# Side-chain changes in a minibinder against a DUF2691 family protein

The target was a DUF2691 family protein from Paenibacillaceae.

Target sequence: MKRGIQFQIPNEYGSFLGEILKPIKIADYDWFVGGEESYVVVENSLGDSLFPDRVMGMAGEELQQMIDGNNYYLIFANLKAYPRGATIIDIETYEDYAESECRLALLVIDSSYVAVYIKDAEKREEMLEHIKRLGYEALHYITDDNDVRTKLSVW

Starting binder sequence: GLRGILRAARQRLKEEFTPAEALPAIILFNDITHGRVEEVFGINIEQNLANPELTEEQDRKVREIAEETYEEAVAEQRAASQ

Folding the sequences together gives this model.
């Protein structure tokens, strides 16, 4: 069973979340946003934290503005999309995710490693093709057999 | 743990450099430590060593901090494994 995709981004700043999530209608969801470690970049200088402390319900419009309106250096990021009005929970495991209303989970780890879990098979395939066109490295499926993550988080 | 150690080191870089210098310094620090993280913890992390504009002295400082951080991480890993 396919769970998602994983790939690697360059260790540099940019608008990678905006590029990665372009096939996703971010504004149509409410988002869990983990209080992780990523920084806004202003005129090639390190700015403030990109994300607030852990947020259990950010409107998709707000998240969209943050990731499209800024350059940033991603080190750790943890984003999970829920249908609007859903009860947002703190998902810890893949089993929690699978049983929840969450539709998409995006993790950035160690400034380079990206995992995107997507429940909808057509959206998962669209994301695979999108990432392939962007040319990011090490692109492959996350499956029931190869997923070694014990937690669906950056820790 | 390791991520806490790495985060503390990045905070030190933020404090020792101006914001314009800290960005390339942290990118370089992460680049250096990714390979050592893989060596110590068996995690395959892609490295990008193409570079920020640091002076030789700034580059040396970043590499000193990375080496100190690596030694601390190794010591913590050995203690956890014993």
């Amino acid at each position: 069973m396919k769970r998602g995709i994983q790939f690697q981004i360059p260790n540099e700043y940019g608008s990678f979340l905006g590029e990665i999530l372009k096939p996703i209608k971010i504004a149509d969801y409410d988002w869990f946003v983990g209080g992780e470690e990523s920084y806004v970049v202003v005129e090639n200088s390190l700015g403030d934290s990109l994300f607030p402390d852990r947020v259990m319900g950010m409107a998709g419009e707000e998240l969209q503005q943050m990731i499209d309106g800024n350059n940033y250096y991603l080190i750790f990021a943890n984003l999970k999309a829920y249908p609007r009005g859903a009860t947002i929970i703190d998902i810890e495991t893949y089993e929690d995710y699978a049983e929840s209303e969450c539709r998409l989970a995006l993790l950035v780890i160690d400034s380079s490693y990206v995992a995107v879990y997507i429940k909808d098979a057509e959206k998962r395939e669209e994301m695979l093709e999108h990432i392939k066109r962007l040319g990011y490295e090490a692109l492959h499926y996350i499956t029931d057999d190869n997923d070694v993550r014990t937690k669906l988080s950056v820790w | 743990g390791l991520r806490g150690i790495l985060r503390a080191a990045r905070q030190r870089l933020k404090e020792e450099f101006t914001p314009a210098e800290a960005l390339p310094a942290i990118i370089l620090f992460n680049d250096i430590t990714h390979g050592r993280v893989e060596e110590v913890f068996g995690i395959n992390i892609e490295q990008n060593l193409a570079n920020p504009e640091l002076t030789e002295e700034q580059d040396r400082k970043v590499r000193e901090i990375a080496e100190e951080t690596y030694e601390e991480a190794v010591a913590e890993q050995r203690a956890a494994s014993q």

All structures and binding effects described here were inferred by computation, and none was measured.

## 1. Leu23Phe and Ile26Asn

The predicted effect of Leu23Phe with Ile26Asn on binding was strongly negative. In helix 2 of the starting binder, Leu23 nestled among target Tyr13, Val41, Asn44, Ser45, Leu46 and Tyr73, while Ile26 leaned on the same Tyr73. The candidate could not be placed reliably on the target. A bulkier ring beside a new polar amide may have spoiled this largely hydrophobic fit, and the starting design remained the parent sequence.

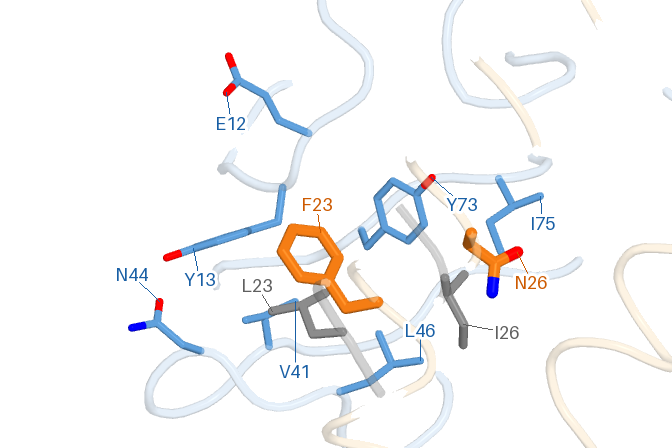
Leu23Phe and Ile26Asn near target Tyr13, Val41, Leu46 and Tyr73, with old side chains in gray, new ones in orange and target residues in blue. Each close-up shows one of several predicted models, with close polar atoms joined by dashes; the text counts only contacts that most of the models share.

## 2. Arg10Tyr and Pro19Trp

The modelled outcome of Arg10Tyr with Pro19Trp was a large loss of binding. Binder Arg10, in helix 1, had formed a salt bridge with target Glu37 and rested against Ile75. Binder Pro19, in helix 2, had shared a backbone hydrogen bond with target Leu46. No dependable complex emerged, so the lost charge and the replacement of a rigid proline were both plausible causes.

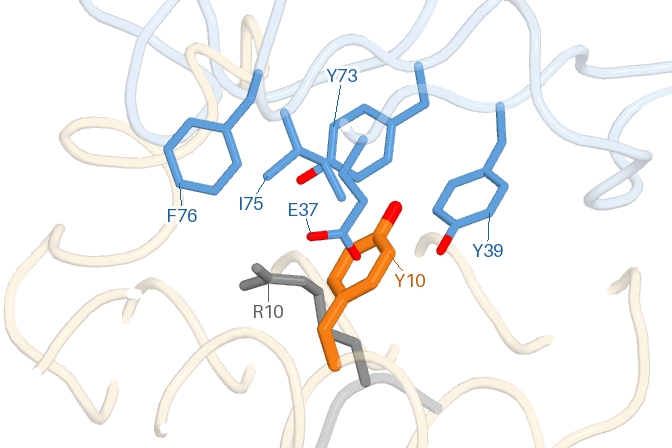
Arg10Tyr overlaid on the parent pose, beside target Glu37, Tyr39 and Ile75.

## 3. Arg3Glu and Leu23Ala

Computationally, the binder carrying Arg3Glu and Leu23Ala bound unfavorably compared with the parent sequence. In helix 1, Arg3 had lain against target Phe76 and Trp155, whereas glutamate reached only Trp155. Binder Ala23 kept target Tyr13 and Leu46 but lost the rest of leucine's surroundings. Both shorter side chains probably buried less surface, and a new contact between binder Ala22 and target Leu46 did not appear to compensate.

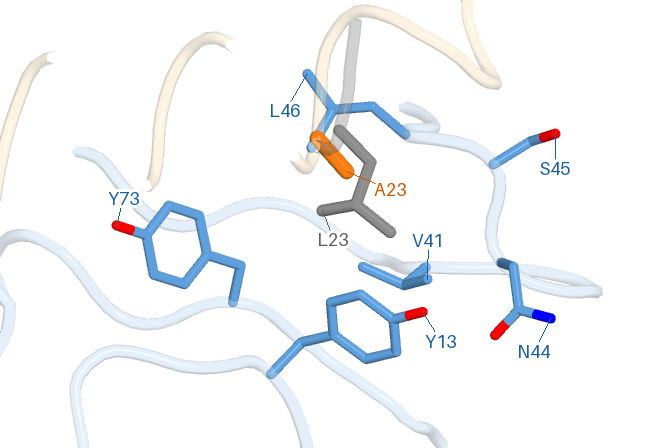
Leu23Ala among target Tyr13, Val41, Leu46 and Tyr73.

## 4. Arg3Tyr and Ala20Ser

The computed effect of Arg3Tyr with Ala20Ser on binding was markedly negative. The changes replaced the binder arginine beside target Phe76 and Trp155 and a helix 2 alanine that only grazed target Asn44 and Ser45. A stiff ring might have fitted the aromatic patch less well than a flexible chain, but the binding mode was too uncertain to assign a cause.

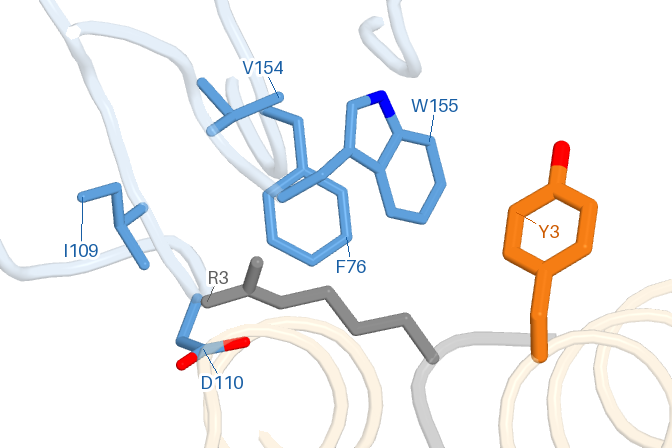
Arg3Tyr overlaid on the parent pose, near target Phe76, Val154 and Trp155.

## 5. Arg3Met and Arg7Tyr

The predicted outcome of Arg3Met with Arg7Tyr was no real change in binding. Within helix 1, Met3 preserved the contacts with target Phe76 and Trp155, and Tyr7 lay against target Glu37 as arginine had. Binder Asn30 also gained a hydrogen bond to target Ser111. The tolerance of methionine suggested that a long, flexible chain mattered more at position 3 than a positive charge. Neither change was retained.

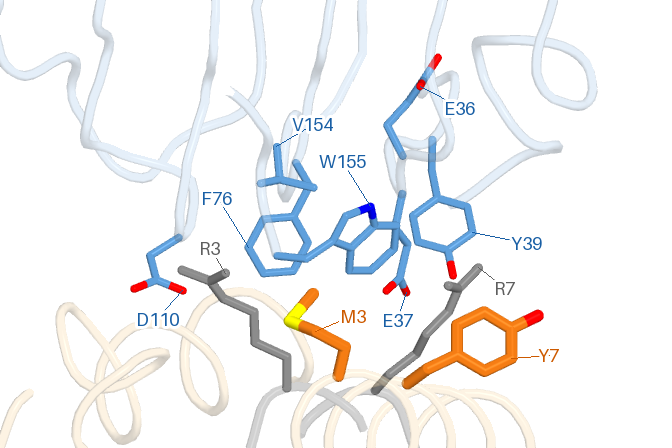
Arg3Met and Arg7Tyr with target Glu37, Phe76 and Trp155.

## 6. Arg7Tyr and Asn44Ile

In the model, the binder carrying Arg7Tyr and Asn44Ile bound comparably to the parent sequence, which was kept. Tyr7 again maintained the contact with target Glu37. The binder's own Asn44, in a loop, had no lasting partner on the target, and isoleucine there merely brushed target Gln8 and Tyr113, presumably burying too little surface to matter.

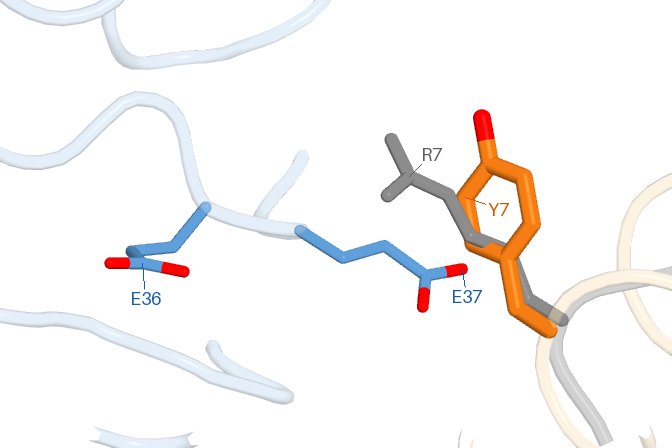
Arg7Tyr beside target Glu36 and Glu37.

## 7. Ala20Gly and Leu23Asn

Ala20Gly with Leu23Asn had a strongly negative effect on predicted binding, and no trustworthy arrangement of the complex was found. Asparagine put a polar amide where binder Leu23 had met target Tyr13, Val41, Leu46 and Tyr73, a setting unlikely to repay the cost of shedding water. Glycine at the peripheral position 20 may also have destabilized helix 2.

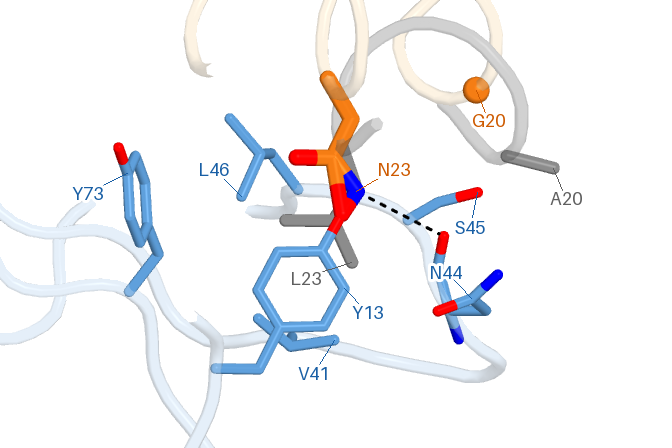
Leu23Asn and Ala20Gly near target Tyr13, Asn44, Ser45 and Leu46.

## 8. Leu23Ile and Glu46Thr

The computed outcome of Leu23Ile with Glu46Thr was essentially unchanged binding. Binder Ile23 kept leucine's neighbors except target Tyr73, while binder Ile27 ceased to rest against target Asn11. Position 46, in helix 3, made no persistent contact with either side chain. An aliphatic residue of leucine's size thus seemed acceptable at position 23, although the candidate was not adopted.

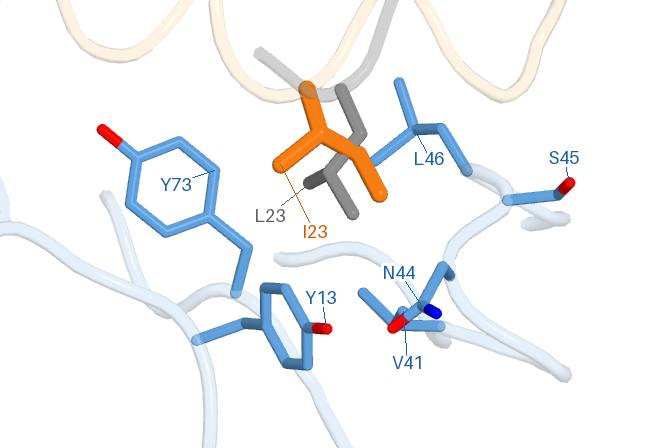
Leu23Ile among target Tyr13, Val41, Leu46 and Tyr73.

## 9. Lys14Met and Glu76Arg

Computationally, the binder carrying Lys14Met and Glu76Arg bound far more favorably than the parent sequence. Met14, in helix 1, lay against target Tyr39 and Leu46 just as lysine had, and position 76, in helix 4, had no steady partner before or after. The binder shifted, however: its Glu46 gained a hydrogen bond to target Gln6 and a contact with Tyr113, while its Ile27 lost its packing against target Asn11.

Methionine may have suited the tyrosine and leucine by covering them without bringing a charge, but the charge reversal at position 76 could also have contributed. Both changes passed into the new parent sequence.

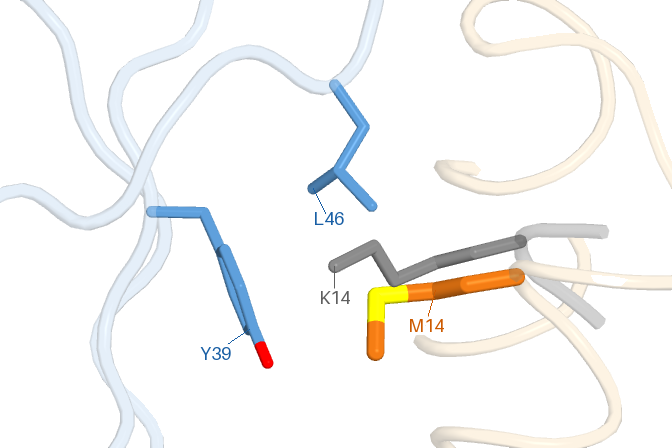
Lys14Met beside target Tyr39 and Leu46.

## 10. Ala20Ser and Glu72Ile

The predicted effect of Ala20Ser with Glu72Ile was neutral, and neither change was kept. Ser20 skimmed target Asn44 and Ser45 as alanine had, and position 72, in helix 4, remained without a stable contact. Binder Pro19 and Leu49 gained contacts with target Leu46 and Phe76, respectively, to no evident advantage. The tolerance of serine pointed toward Arg3Tyr as the liability in candidate 4, although the parent sequence differed.

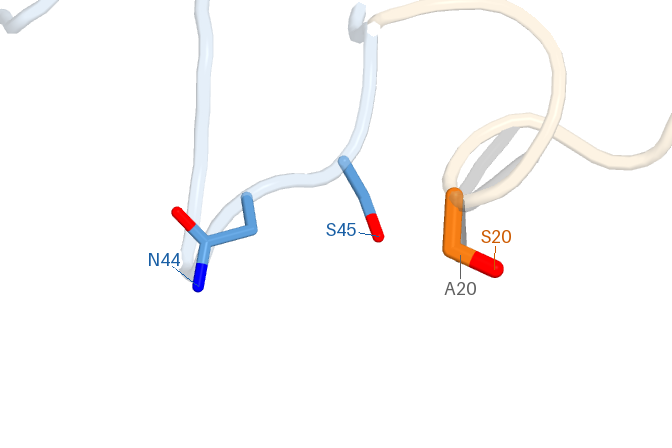
Ala20Ser beside target Asn44 and Ser45.

## 11. Ala20Ser and Ile26Leu

Ala20Ser with Ile26Leu produced no real change in modelled binding. Ser20 again stayed at the margin. Binder Leu26 kept the contact with target Tyr73 and also reached Leu46, while binder Leu23 lost touch with target Ser45. The exchange appeared to redistribute hydrophobic packing without improving it, and the parent sequence stood.

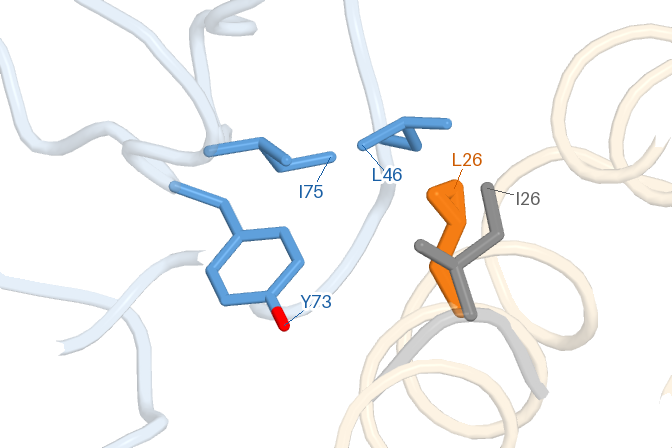
Ile26Leu with target Leu46, Tyr73 and Ile75.

## 12. Arg10Lys and Asn44Leu

The binder carrying Arg10Lys and Asn44Leu was predicted to bind comparably to the parent sequence and was set aside. Lys10 preserved the salt bridge with target Glu37 but no longer touched Ile75, and the loop residue Leu44 found no regular partner. Binder Arg3 gained a salt bridge to target Glu37, and binder Asn30 a hydrogen bond to target Ser111, while binder Glu46 lost its bond to target Gln6. The result was consistent with charge being the main requirement at position 10.

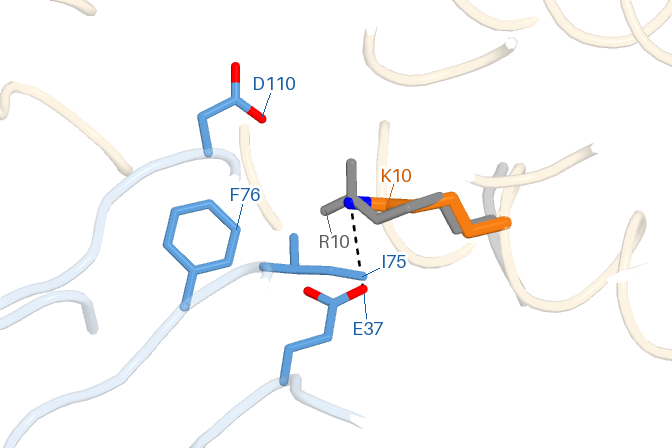
Arg10Lys near target Glu37, Ile75 and Asp110.

## 13. Ala22Phe and Leu23Gln

The computed effect of Ala22Phe with Leu23Gln on binding was severely negative. In helix 2, Ala22 had made only glancing contact with target Leu46, whereas Leu23 had been well enclosed. The candidate yielded no convincing bound structure. As with asparagine, a polar amide at position 23 probably suited the hydrophobic surroundings poorly, though crowding by Phe22 could not be excluded.

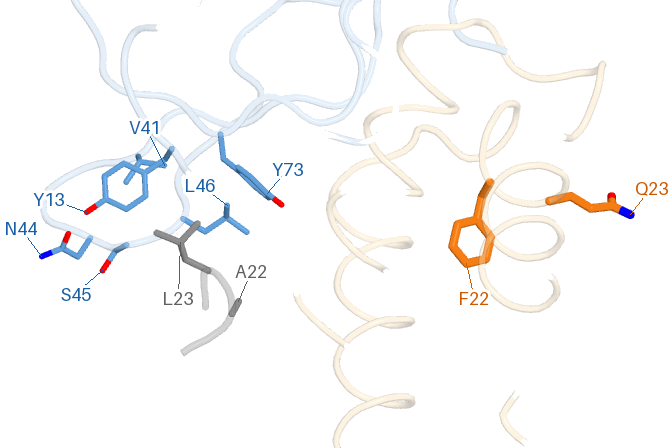
Leu23Gln and Ala22Phe overlaid on the parent pose, near target Tyr13, Val41, Leu46 and Tyr73.

## 14. Glu46Asp and Asn51Leu

The predicted outcome of Glu46Asp with Asn51Leu was no appreciable change in binding. Binder Asp46 stayed against target Tyr113 but exchanged the hydrogen bond to Gln6 for a salt bridge with Arg149. In the following binder loop, Asn51 had lightly touched target Thr150, Lys151 and Trp155; leucine grazed only Thr150, to which binder Ala50 gained a backbone hydrogen bond. Gains and losses seemed to balance, and neither change was carried forward.

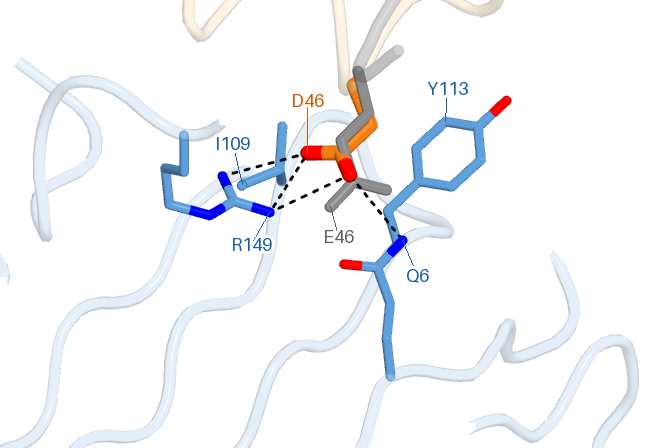
Glu46Asp with target Gln6, Ile109, Tyr113 and Arg149.

## 15. Leu23Trp and His34Ser

In the calculations, the binder carrying Leu23Trp and His34Ser bound far less favorably than the parent sequence. Trp23 touched target Tyr13 and Leu46 and hydrogen-bonded to the backbone of target Asn44, but lost Val41, Ser45 and Tyr73. Binder Ile27 also lost its backbone hydrogen bond to target Asn11, suggesting that the indole was too large to let helix 2 settle.

Further along that helix, Ser34 kept a hydrogen bond to target Asp110 but lacked histidine's packing and its bond to that residue's backbone. Either change could therefore have been costly.

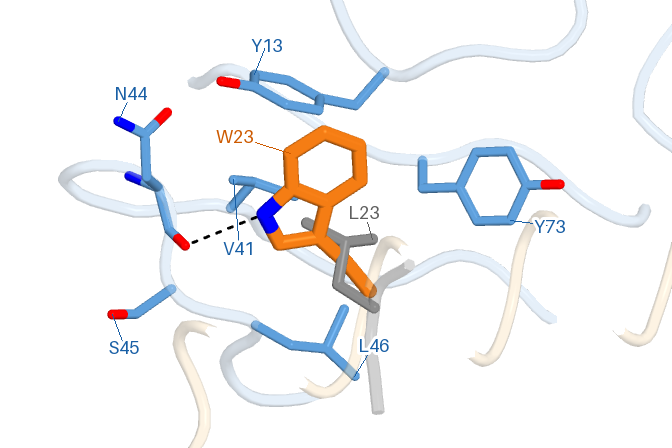
Leu23Trp among target Tyr13, Val41, Asn44, Leu46 and Tyr73.

## 16. Met14Trp and Leu23Phe

The modelled effect of Met14Trp with Leu23Phe on binding was strongly negative. Binder Trp14 retained target Leu46 but lost Tyr39, while Phe23 kept all of leucine's neighbors except target Ser45. The backbone bond between binder Pro19 and target Leu46 disappeared, as did the contacts of binder Ile26 and Glu46 with target Tyr73 and Tyr113, respectively. The larger rings may have wedged the surfaces apart, outweighing a new salt bridge from binder Arg7 to target Glu37 and a hydrogen bond from binder Asn30 to target Ser111.

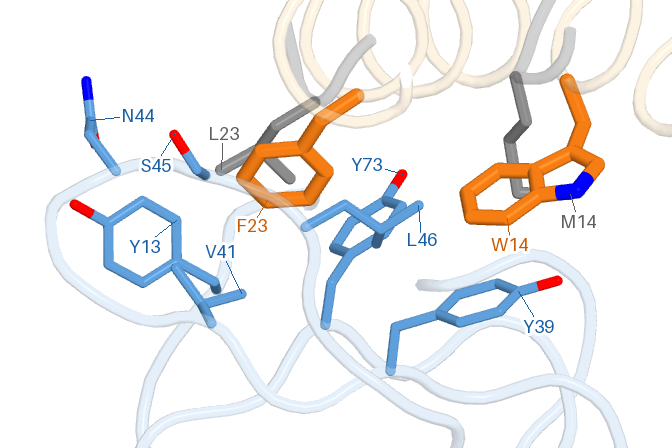
Leu23Phe and Met14Trp with target Tyr13, Tyr39, Leu46 and Tyr73.

## 17. Gly35Glu and Asn48Val

The predicted outcome of Gly35Glu with Asn48Val was a gain in binding, and both changes were retained. Neither position 35 in helix 2 nor position 48 in helix 3 engaged the target consistently before or after, so direct contacts did not explain the result. Elsewhere, binder Ile45 and Leu49 settled against target Asp110 and Phe76, respectively, and binder Ala50 gained a backbone hydrogen bond to target Thr150, while binder Ile26 left target Tyr73. Replacing a helical glycine may have steadied the fold, but the two changes were never separated.

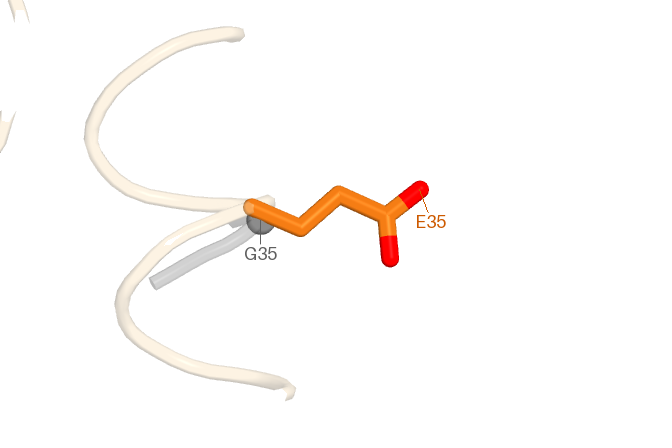
Gly35Glu on the binder, with no target residue near enough to be drawn.

## The final design and the preferences of the target

Candidate 17 was the best design overall. It carried Lys14Met, Gly35Glu, Asn48Val and Glu76Arg, and was predicted to bind far better than the starting design, with a confidently modelled interface.

Final binder sequence: GLRGILRAARQRLMEEFTPAEALPAIILFNDITHERVEEVFGINIEQVLANPELTEEQDRKVREIAEETYEEAVARQRAASQ

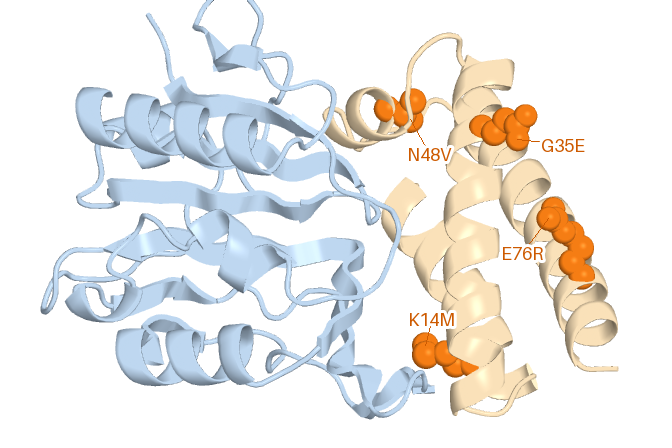
The whole final complex, with the target in pale blue, the binder in pale orange and side chains that differ from the start as orange spheres.

In binder helix 2, the predictions favored a medium-sized aliphatic residue, leucine or isoleucine, at position 23, facing target Tyr13, Val41 and Leu46. Hydrogen bonds flanked this site in the final model, running from the binder backbone at Pro19 and Ile27 to target Leu46 and Asn11, and from binder Asn30, Asp31 and His34 to target Tyr73, Asn11 and Asp110, respectively.

In helix 1, they favored a long, flexible arginine or methionine at position 3 against target Phe76 and Trp155, and a positive residue at position 10 opposite target Glu37. Position 7 accepted arginine or tyrosine. Methionine at position 14, over target Tyr39 and Leu46, belonged to the pair of changes with the largest predicted gain. In helix 3, either acidic residue served at position 46 near target Tyr113 and Arg149, while binder Ile45 and Leu49 together covered target Phe76, Ile109, Asp110 and Tyr113. Both improvements drew this helix into wider contact, and both included changes outside the interface.

Because changes came in pairs, individual penalties remained inferences. The predictions nevertheless argued for caution with glutamate or tyrosine at binder position 3, large aromatic residues at positions 10, 14 and 19, and the loss of His34. Most consistently, they disfavored designs in which position 23 was made small, polar or aromatic.